Stepwise changes to a minibinder for a putative Hsp20

An arginine, long and positively charged, stands between a valine and a phenylalanine on one strand of the target, a putative Hsp20 from Halobacteriales. The binder is a 66-residue miniprotein. All structures and binding effects described here come from calculation, with nothing measured at the bench.

Target sequence: MSSSVGESVLKRVLDGVGRFAGRAQERRPLATDLLESDDAYLVVFDAPDASAGDVQVRFSERSVHVRIDRTREHREGFEMRFPGRGLSLDGSVTLPAEATVDPDTASASLTTEGTLEVELPKVEDPDDGPIRISTDEGETADDETAEDTSVETDEKTTDDVDEF

Starting binder: LLRVTLRARPGAERERVRDDDGRPYILYRAEYETLNDDGSYDVLPAAMFRDLATNEYFFNLADYPR

Structure prediction before any mutation:
């Protein structure tokens, strides 16, 4: 077999094996840890070679979902022979059934070690103290009514305390 | 080398916005951090969204300078 034909076949075989390996990586969920403190859950995903723009985080139905769509950097003067790294990676974690979290305050961090950390604060437990009615400060704050505030909206929105 | 945190700002939870197709969302103002070579962080504005049709929360870990 001429060297150019054998080389072409070898290149196609290596490329095919590489693509298979990359697809196999893409089919495996990202490895994860789930941690819990008194105040929050922390989900840690492997996020190899991801930039912030490659990462999407979603939360619904007590599950955290992560998608990474990374690209290969072009290397001038180099030829790809074995494209064995997956480019579209996924992971998910479902929180325990007893978890009650506040996704409005969630945060996500991509670390220099190549992990993605998603922190989900717990909802305050109003039953822990028999006197926590004012934790519904929301209530109080609402109440003050501000919001309808009279004042403030209050005062200006015509709903003043003594709007008469 | 990049550390990113997205975080909602107080008081932003009620801003309704629409995407290009008119689909409604709640916008929460957020921040993300970028790690500088000297080990310090810059904090930049970003956004978190709540899809009003599905109640799904989502964000991209990217700069959102709108």
């Amino acid at each position: 077999m001429s060297s150019s034909v054998g080389e072409s076949v070898l290149k196609r075989v290596l490329d095919g094996v590489g693509r298979f390996a990359g697809r196999a990586q893409e089919r495996r969920p990202l490895a994860t840890d789930l941690l819990e403190s008194d105040d929050a859950y922390l989900v840690v995903f492997d996020a190899p070679d991801a930039s912030a723009g490659d990462v999407q985080v979603r939360f619904s139905e007590r599950s955290v979902h992560v998608r990474i769509d990374r690209t290969r950097e072009h290397r001038e003067g180099f030829e790809m022979r074995f494209p064995g790294r997956g480019l579209s990676l996924d992971g998910s974690v479902t929180l325990p059934a007893e978890a009650t979290v506040d996704p409005d305050t969630a945060s996500a961090s991509l670390t220099t070690e190549g992990t993605l950390e998603v922190e989900l604060p717990k909802v305050e437990d109003p039953d822990d103290g028999p006197i926590r009615i004012s934790t519904d400060e929301g209530e109080t704050a609402d109440d003050e009514t501000a919001e309808d505030t009279s004042v403030e909206t209050d005062e200006k929105t015509t709903d003043d305390v003594d709007e008469f | 080398l990049l550390r990113v945190t997205l975080r909602a700002r107080p008081g932003a939870e009620r801003e309704r916005v629409r995407d290009d197709d008119g689909r409604p969302y709640i916008l929460y103002r957020a921040e993300y951090e970028t790690l500088n070579d000297d080990g310090s962080y810059d904090v930049l504005p970003a956004a978190m969204f709540r899809d009003l049709a599905t109640n799904e929360y989502f964000f991209n870990l990217a700069d959102y300078p709108r």

Each mutant is made from the parent, the best design so far, and compared with it. Replacements always refer to the binder. The first parent is the starting design, which the calculation cannot place reliably on the target.

The first mutant combines R3P in the first strand with L61V in a loop near the C terminus; neither original residue has defined contacts. Predicted binding is weaker, and the placement stays uncertain. Proline removes a backbone NH and suits strands poorly, which may contribute.

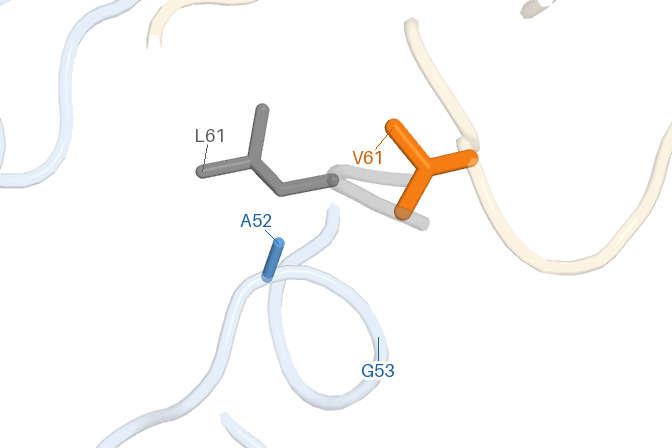
L61V near target Ala52 and Gly53, with the old binder laid onto the new pose; in close-ups the old side chain is gray, the new one orange and target residues blue. Throughout, dashed lines are the polar contacts of just the one model drawn; only those that persist from model to model count as bonds in the text.

R3I comes next, with F58R in the fifth strand, again at positions without known partners. The pair underperforms in silico. No dependable pose emerges, so there are no contacts to explain why.

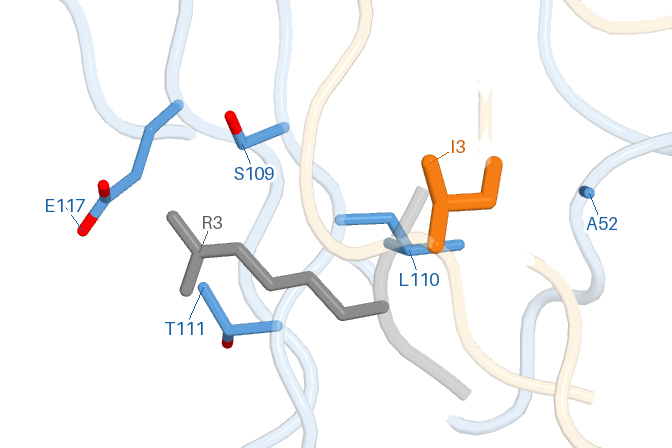
R3I with target Ala52, Ser109, Leu110, Thr111 and Glu117.

L6F enlarges a first-strand side chain while F58I trades a ring for a branched one, still on the unplaced starting design. This mutant is predicted to bind better and becomes the parent. A pose now appears, with binder Ile58 against target Gln56 and Arg58, and binder Phe6 grazing target Ala106, Ser107 and Ala108. Isoleucine favors strands and may suit the aliphatic stems of those two polar side chains, though the replacements share the credit.

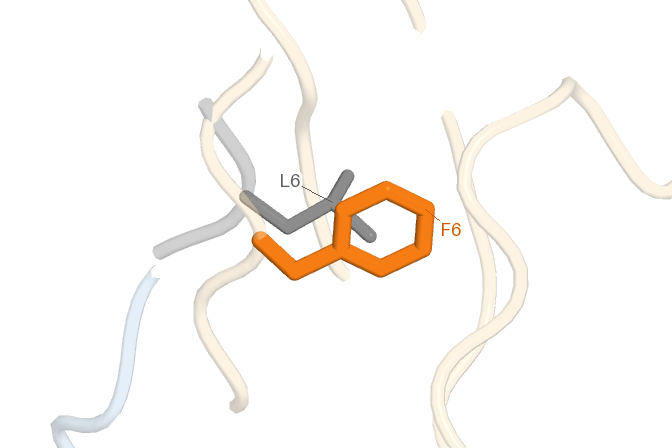
L6F, with no target residue close enough to draw.

V4T alters a first-strand valine that only brushes target Ala52, Ala108, Ser109 and Leu110. It is predicted to boost binding greatly and is carried forward. Binder Thr4 rests against target Ala52, and three backbone hydrogen bonds appear: binder Leu2, Thr4 and Ala8 pair with target Thr112, Leu110 and Ala106, respectively. Binder Ala8 also meets target Thr105. Threonine keeps valine's branched shape while adding a hydroxyl, and it seems to help the whole strand settle alongside the target's.

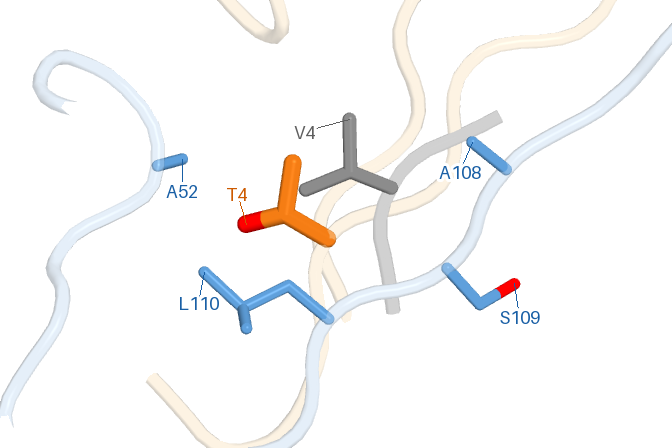
V4T with target Ala52, Ala108, Ser109 and Leu110.

T4V reverses that replacement, together with L61F. Binder Thr4 has the contacts just described, while Leu61 lies against target Ala52 and Val55 and shares a backbone hydrogen bond with the latter. The calculation disfavors the mutant. Phe61 reaches target Ala108 and Leu116 as well, but lacks that bond, and Val4 loses the bond to target Leu110. The earlier comparison at position 4 suggests that valine accounts for at least part of the loss.

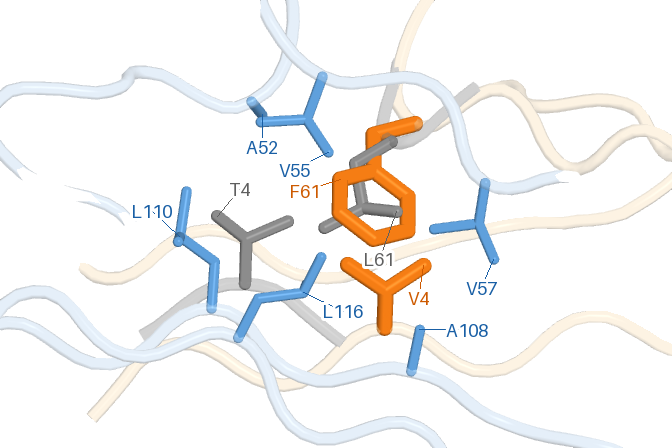
L61F and T4V with target Ala52, Val55, Val57, Ala108, Leu110 and Leu116.

T5S and E56N each shorten a side chain. Binder Thr5 hydrogen-bonds to target Ser109; binder Glu56, in the fifth strand, touches target Arg58 and Ser60 and forms a salt bridge with the arginine. Predicted binding is much weaker, and the pose becomes unreliable. Asparagine cannot supply the negative charge and serine favors strands less than threonine, so either could be responsible.

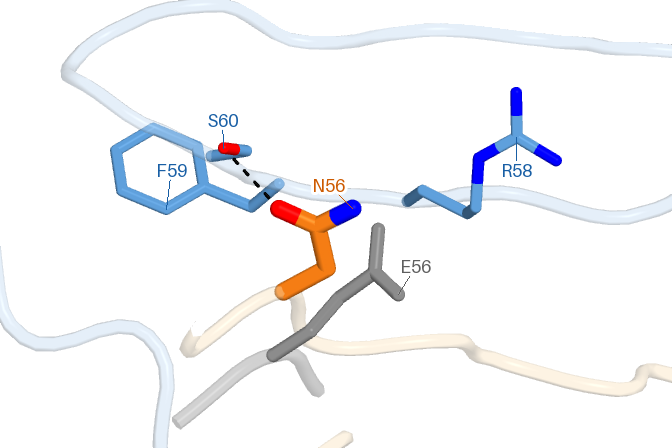
E56N with target Arg58, Phe59 and Ser60.

Two loop positions change in R9T and L61Y. Binder Arg9 just reaches target Asp104, and Leu61 sits on target Ala52 and Val55. The mutant is predicted to bind worse. Thr9 has no lasting partner, and Tyr61 keeps the packing without the backbone bond to target Val55. Binder Tyr28 gains a hydrogen bond to target Asp104, but Ala8 loses its contacts. As with phenylalanine, a ring at position 61 may keep the backbones apart.

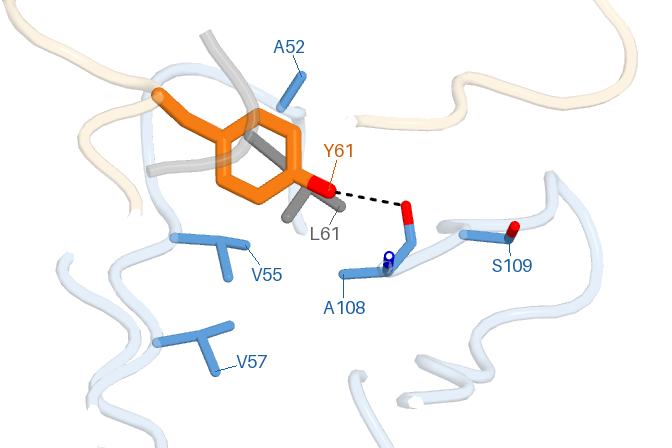
L61Y with target Ala52, Val55, Val57, Ala108 and Ser109, the old binder laid onto the new pose.

F6Y adds a hydroxyl to a residue whose backbone now hydrogen-bonds to target Ala108. The calculation strongly disfavors it and no longer finds a trustworthy pose. The hydroxyl may lack room or a polar partner in nonpolar surroundings, although a backbone contact alone cannot establish this.

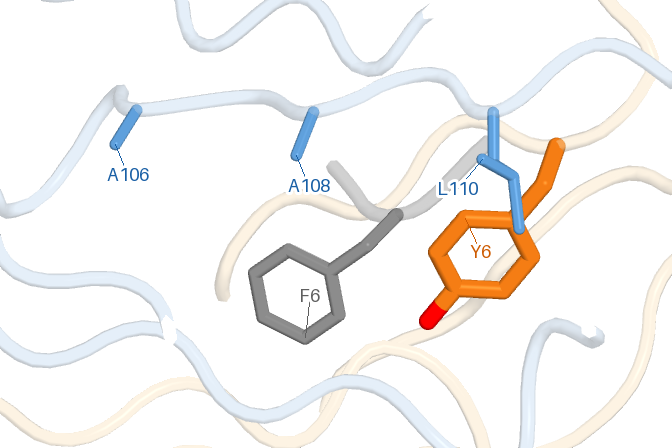
F6Y with target Ala106, Ala108 and Leu110, the mutant laid onto the parent's pose.

L2R and F6L replace first-strand residues that pair through their backbones with target Thr112 and Ala108, respectively. Together they are predicted to diminish binding. Leu6 keeps its bond and Arg2 retains a hydrogen bond to target Thr112, but binder Ala8 comes away from target Thr105 and Ala106. The far end of the strand appears to loosen, for which neither replacement can be singled out.

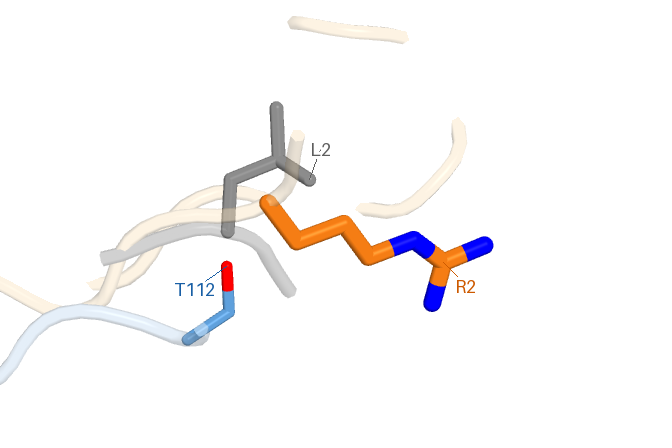
L2R with target Thr112.

T4Y puts a large ring where threonine contacts target Ala52 and bonds to the backbone of target Leu110. It underperforms in silico. Tyr4 preserves both interactions, while binder Leu1 takes over from Leu2 in pairing with target Thr112. The extra bulk may disturb the strand's tip. With valine also behind threonine, this position seems to prefer a side chain both compact and polar.

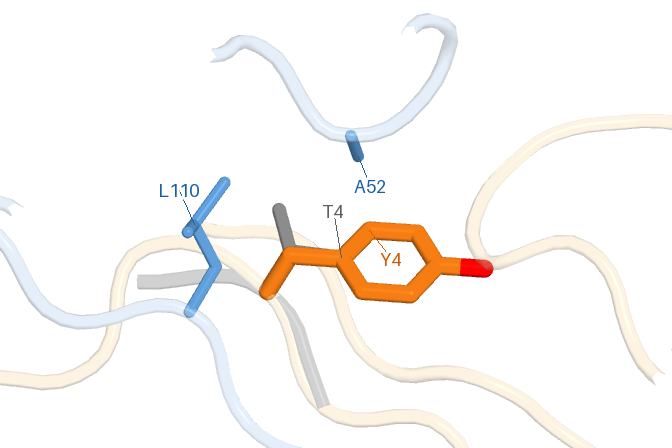
T4Y with target Ala52 and Leu110.

In the P10S and Y57R mutant, the outgoing loop proline touches target Thr105. The outgoing tyrosine, in the fifth strand, lies against target Phe59 and Pro103 and pairs with the backbone of that phenylalanine. Predicted binding is far weaker, with no reliable placement. Arginine is probably a poor substitute for a ring on this nonpolar patch, and serine may also slacken the loop.

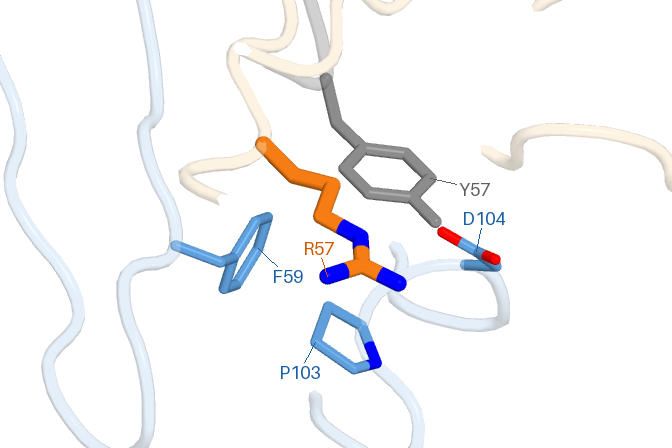
Y57R with target Phe59, Pro103 and Asp104.

N60I changes the fifth-strand asparagine that touches and hydrogen-bonds to target Gln56. The replacement is disfavored by the calculation. Ile60 makes no consistent contact, and neighboring Leu61 loses its backbone bond to target Val55. An amide pairing, which isoleucine cannot offer, plausibly holds this end of the strand in place.

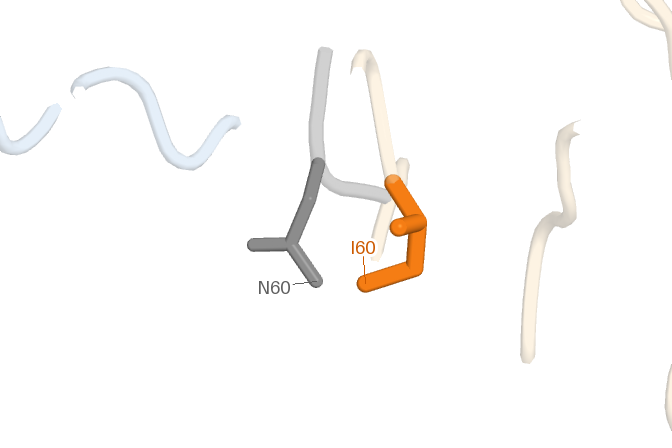
N60I, the old binder laid onto the new pose, with no target residue close enough to draw.

N60D gives the same partner of target Gln56 a negative charge with little change in shape. This mutant is predicted to bind much worse. Asp60 hardly reaches the glutamine, and the pose shifts: target Thr112 and Leu110 now pair with binder Arg3 and Thr5, one residue out of register. Aspartate's side chain cannot donate a hydrogen bond, so both replacements at position 60 point toward a need for the neutral amide.

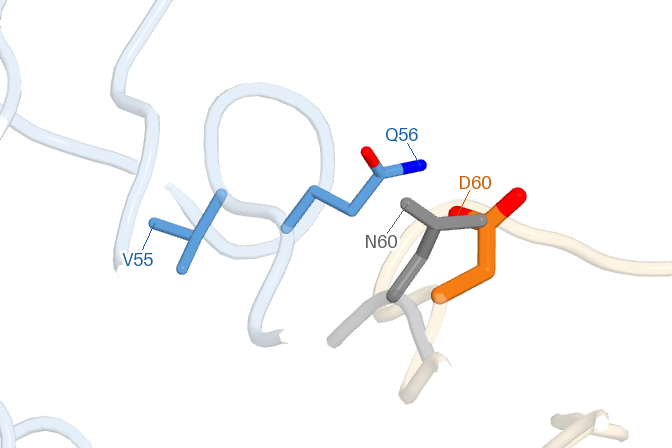
N60D with target Val55 and Gln56.

F49L shrinks a fourth-strand residue that has no persistent contact with the target. It outperforms the parent in silico and takes its place. Leu49 is also out of contact, but binder Leu61 now reaches target Leu110 and Leu116, and binder Ala62 meets target Ala52. Binder Asn60 gives up its packing against target Gln56. The benefit is presumably indirect, perhaps a change in the binder's own packing that seats the loop better.

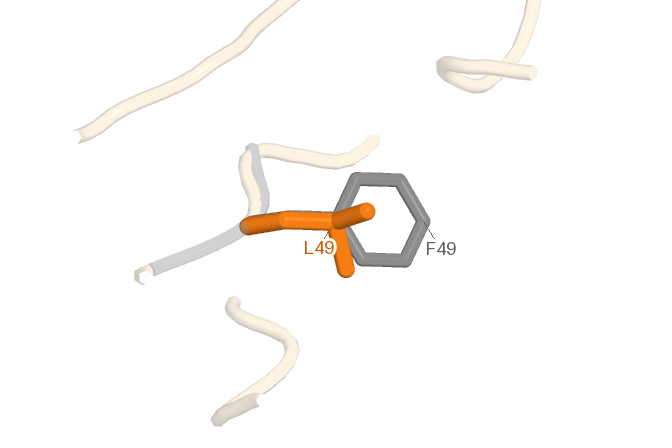
F49L, with no target residue close enough to draw.

R3E reverses a charge and is combined with F6L. Binder Arg3 skims target Ser109, Leu110 and Thr111, while Phe6 pairs with target Ala108. The pair is predicted to diminish binding sharply. Leu6 keeps that bond, but Glu3 now pairs with target Leu110 and binder Leu1 with target Thr112, and the bond from binder Leu61 to target Val55 disappears. The strand's start seems to slip, and added negative charge may be unwelcome on so acidic a target.

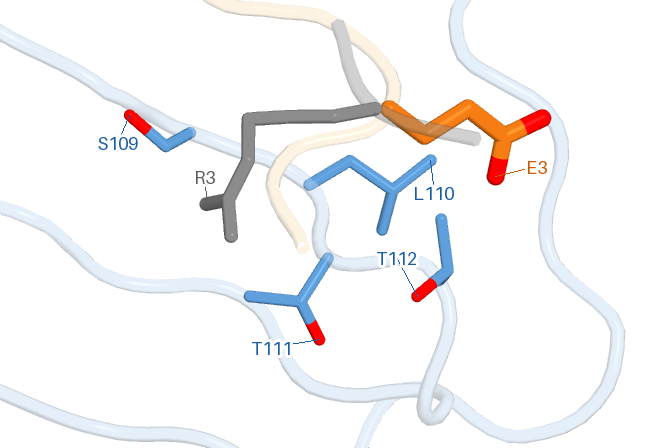
R3E with target Ser109, Leu110, Thr111 and Thr112.

M48E and I58V act on the fourth and fifth strands, where binder Met48 touches target Asp104 and binder Ile58 covers target Gln56 and Arg58. The mutant underperforms badly in silico, and its pose is uncertain. Glutamate would bring like charges together at target Asp104, and valine offers less packing surface; their effects cannot be separated.

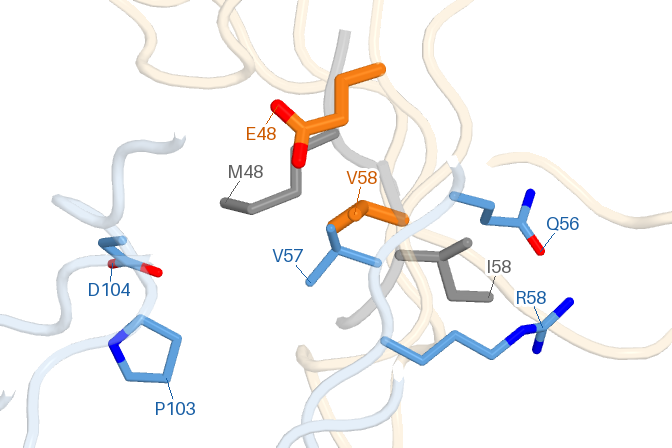
I58V and M48E with target Gln56, Val57, Arg58, Pro103 and Asp104, the mutant laid onto the parent's pose.

L61R and A62I change adjacent loop residues. Binder Leu61 nestles among target Ala52, Val55, Ala108, Leu110 and Leu116 and bonds to the valine's backbone; binder Ala62 touches target Ala52. Predicted binding is much weaker. Arg61 only grazes target Ala52 and Gly53, and Ile62 finds no regular partner. A charged side chain probably cannot occupy this hydrophobic pocket, though the bulkier neighbor may contribute.

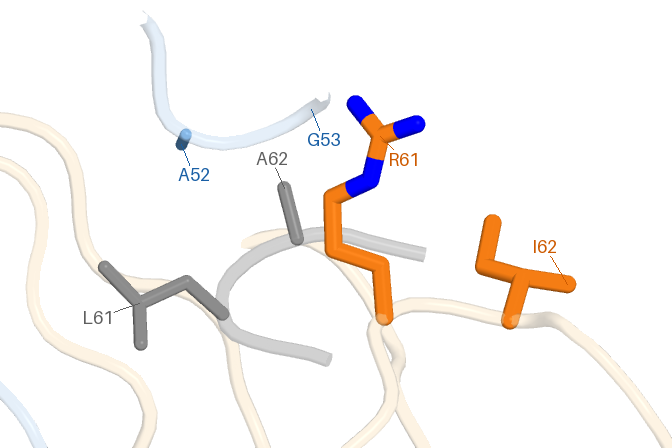
L61R and A62I with target Ala52 and Gly53, the old binder laid onto the new pose.

E56M replaces the glutamate that touches target Ser60 and forms the salt bridge with target Arg58. It is predicted to bind worse. Met56 still lies against both residues but cannot make the ion pair, and binder Leu1 displaces Leu2 at target Thr112. As in the earlier mutant with asparagine here, the missing charge is a likely cost.

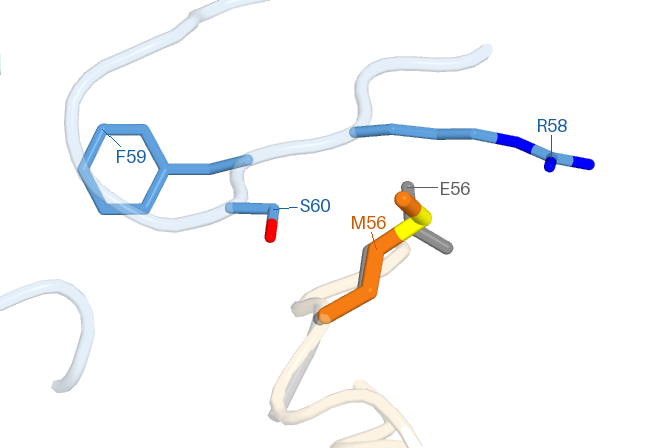
E56M with target Arg58, Phe59 and Ser60.

A8P and Y32I alter the first and third strands. Binder Ala8 touches target Thr105 and pairs with the backbone of target Ala106, whereas Tyr32 has no stable target contact. The calculation favors this mutant, and both replacements are kept. Pro8 stays against target Thr105 without the backbone bond, and Ile32 remains out of contact. Binder Met48, Tyr57 and Asn60 gain packing with target Pro103, Asp104 and Gln56, respectively, while Pro10, Leu61 and Ala62 each lose a contact. Proline may stiffen the strand's end, or isoleucine may improve the fold; the contacts do not decide between them.

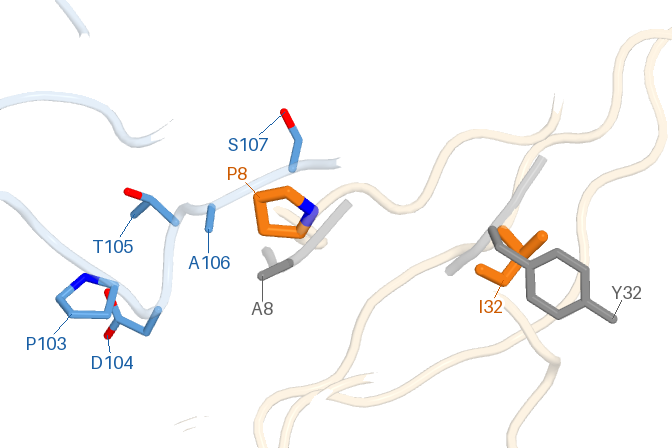
A8P and Y32I with target Pro103, Asp104, Thr105, Ala106 and Ser107.

This last mutant is the best design overall. It carries V4T, L6F, A8P, Y32I, F49L and F58I, has a confidently modelled interface, and is predicted to bind far better than the starting design.

Final binder: LLRTTFRPRPGAERERVRDDDGRPYILYRAEIETLNDDGSYDVLPAAMLRDLATNEYIFNLADYPR

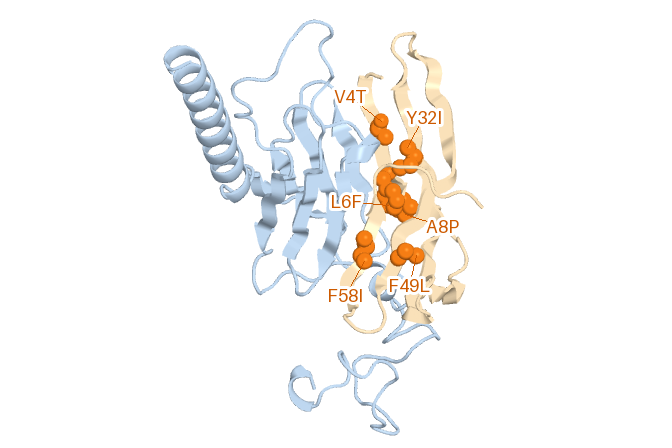
The final complex, with the target pale blue, the binder pale orange and side chains that differ from the start as orange spheres.

The predictions favor a binder that pairs its backbone with two stretches of this target. Binder positions 2, 4 and 6 bond to target Thr112, Leu110 and Ala108, while positions 57, 59 and 61 bond to target Phe59, Val57 and Val55. Along the first stretch, the preferred side chains are a compact, polar threonine at 4 and phenylalanine rather than tyrosine at 6, with Thr5 bonding to target Ser109.

Along the second, the calculations favor an acid at binder position 56 for target Arg58 and a neutral amide at 60 for target Gln56. Evidence from paired replacements also supports an aromatic ring at 57 over target Phe59 and Pro103, isoleucine at 58, and leucine at 61 beside target Ala52. In the final model, target Asp104 forms a salt bridge with binder Arg14 and is flanked by binder Tyr28 and Met48. The predictions argue against acids at binder positions 3, 48 and 60, arginine at 57 or 61, and rings at 4 or 61, though several of these were tried only in pairs. They also favor leucine over phenylalanine at 49, a position that matters without any steady contact with the target.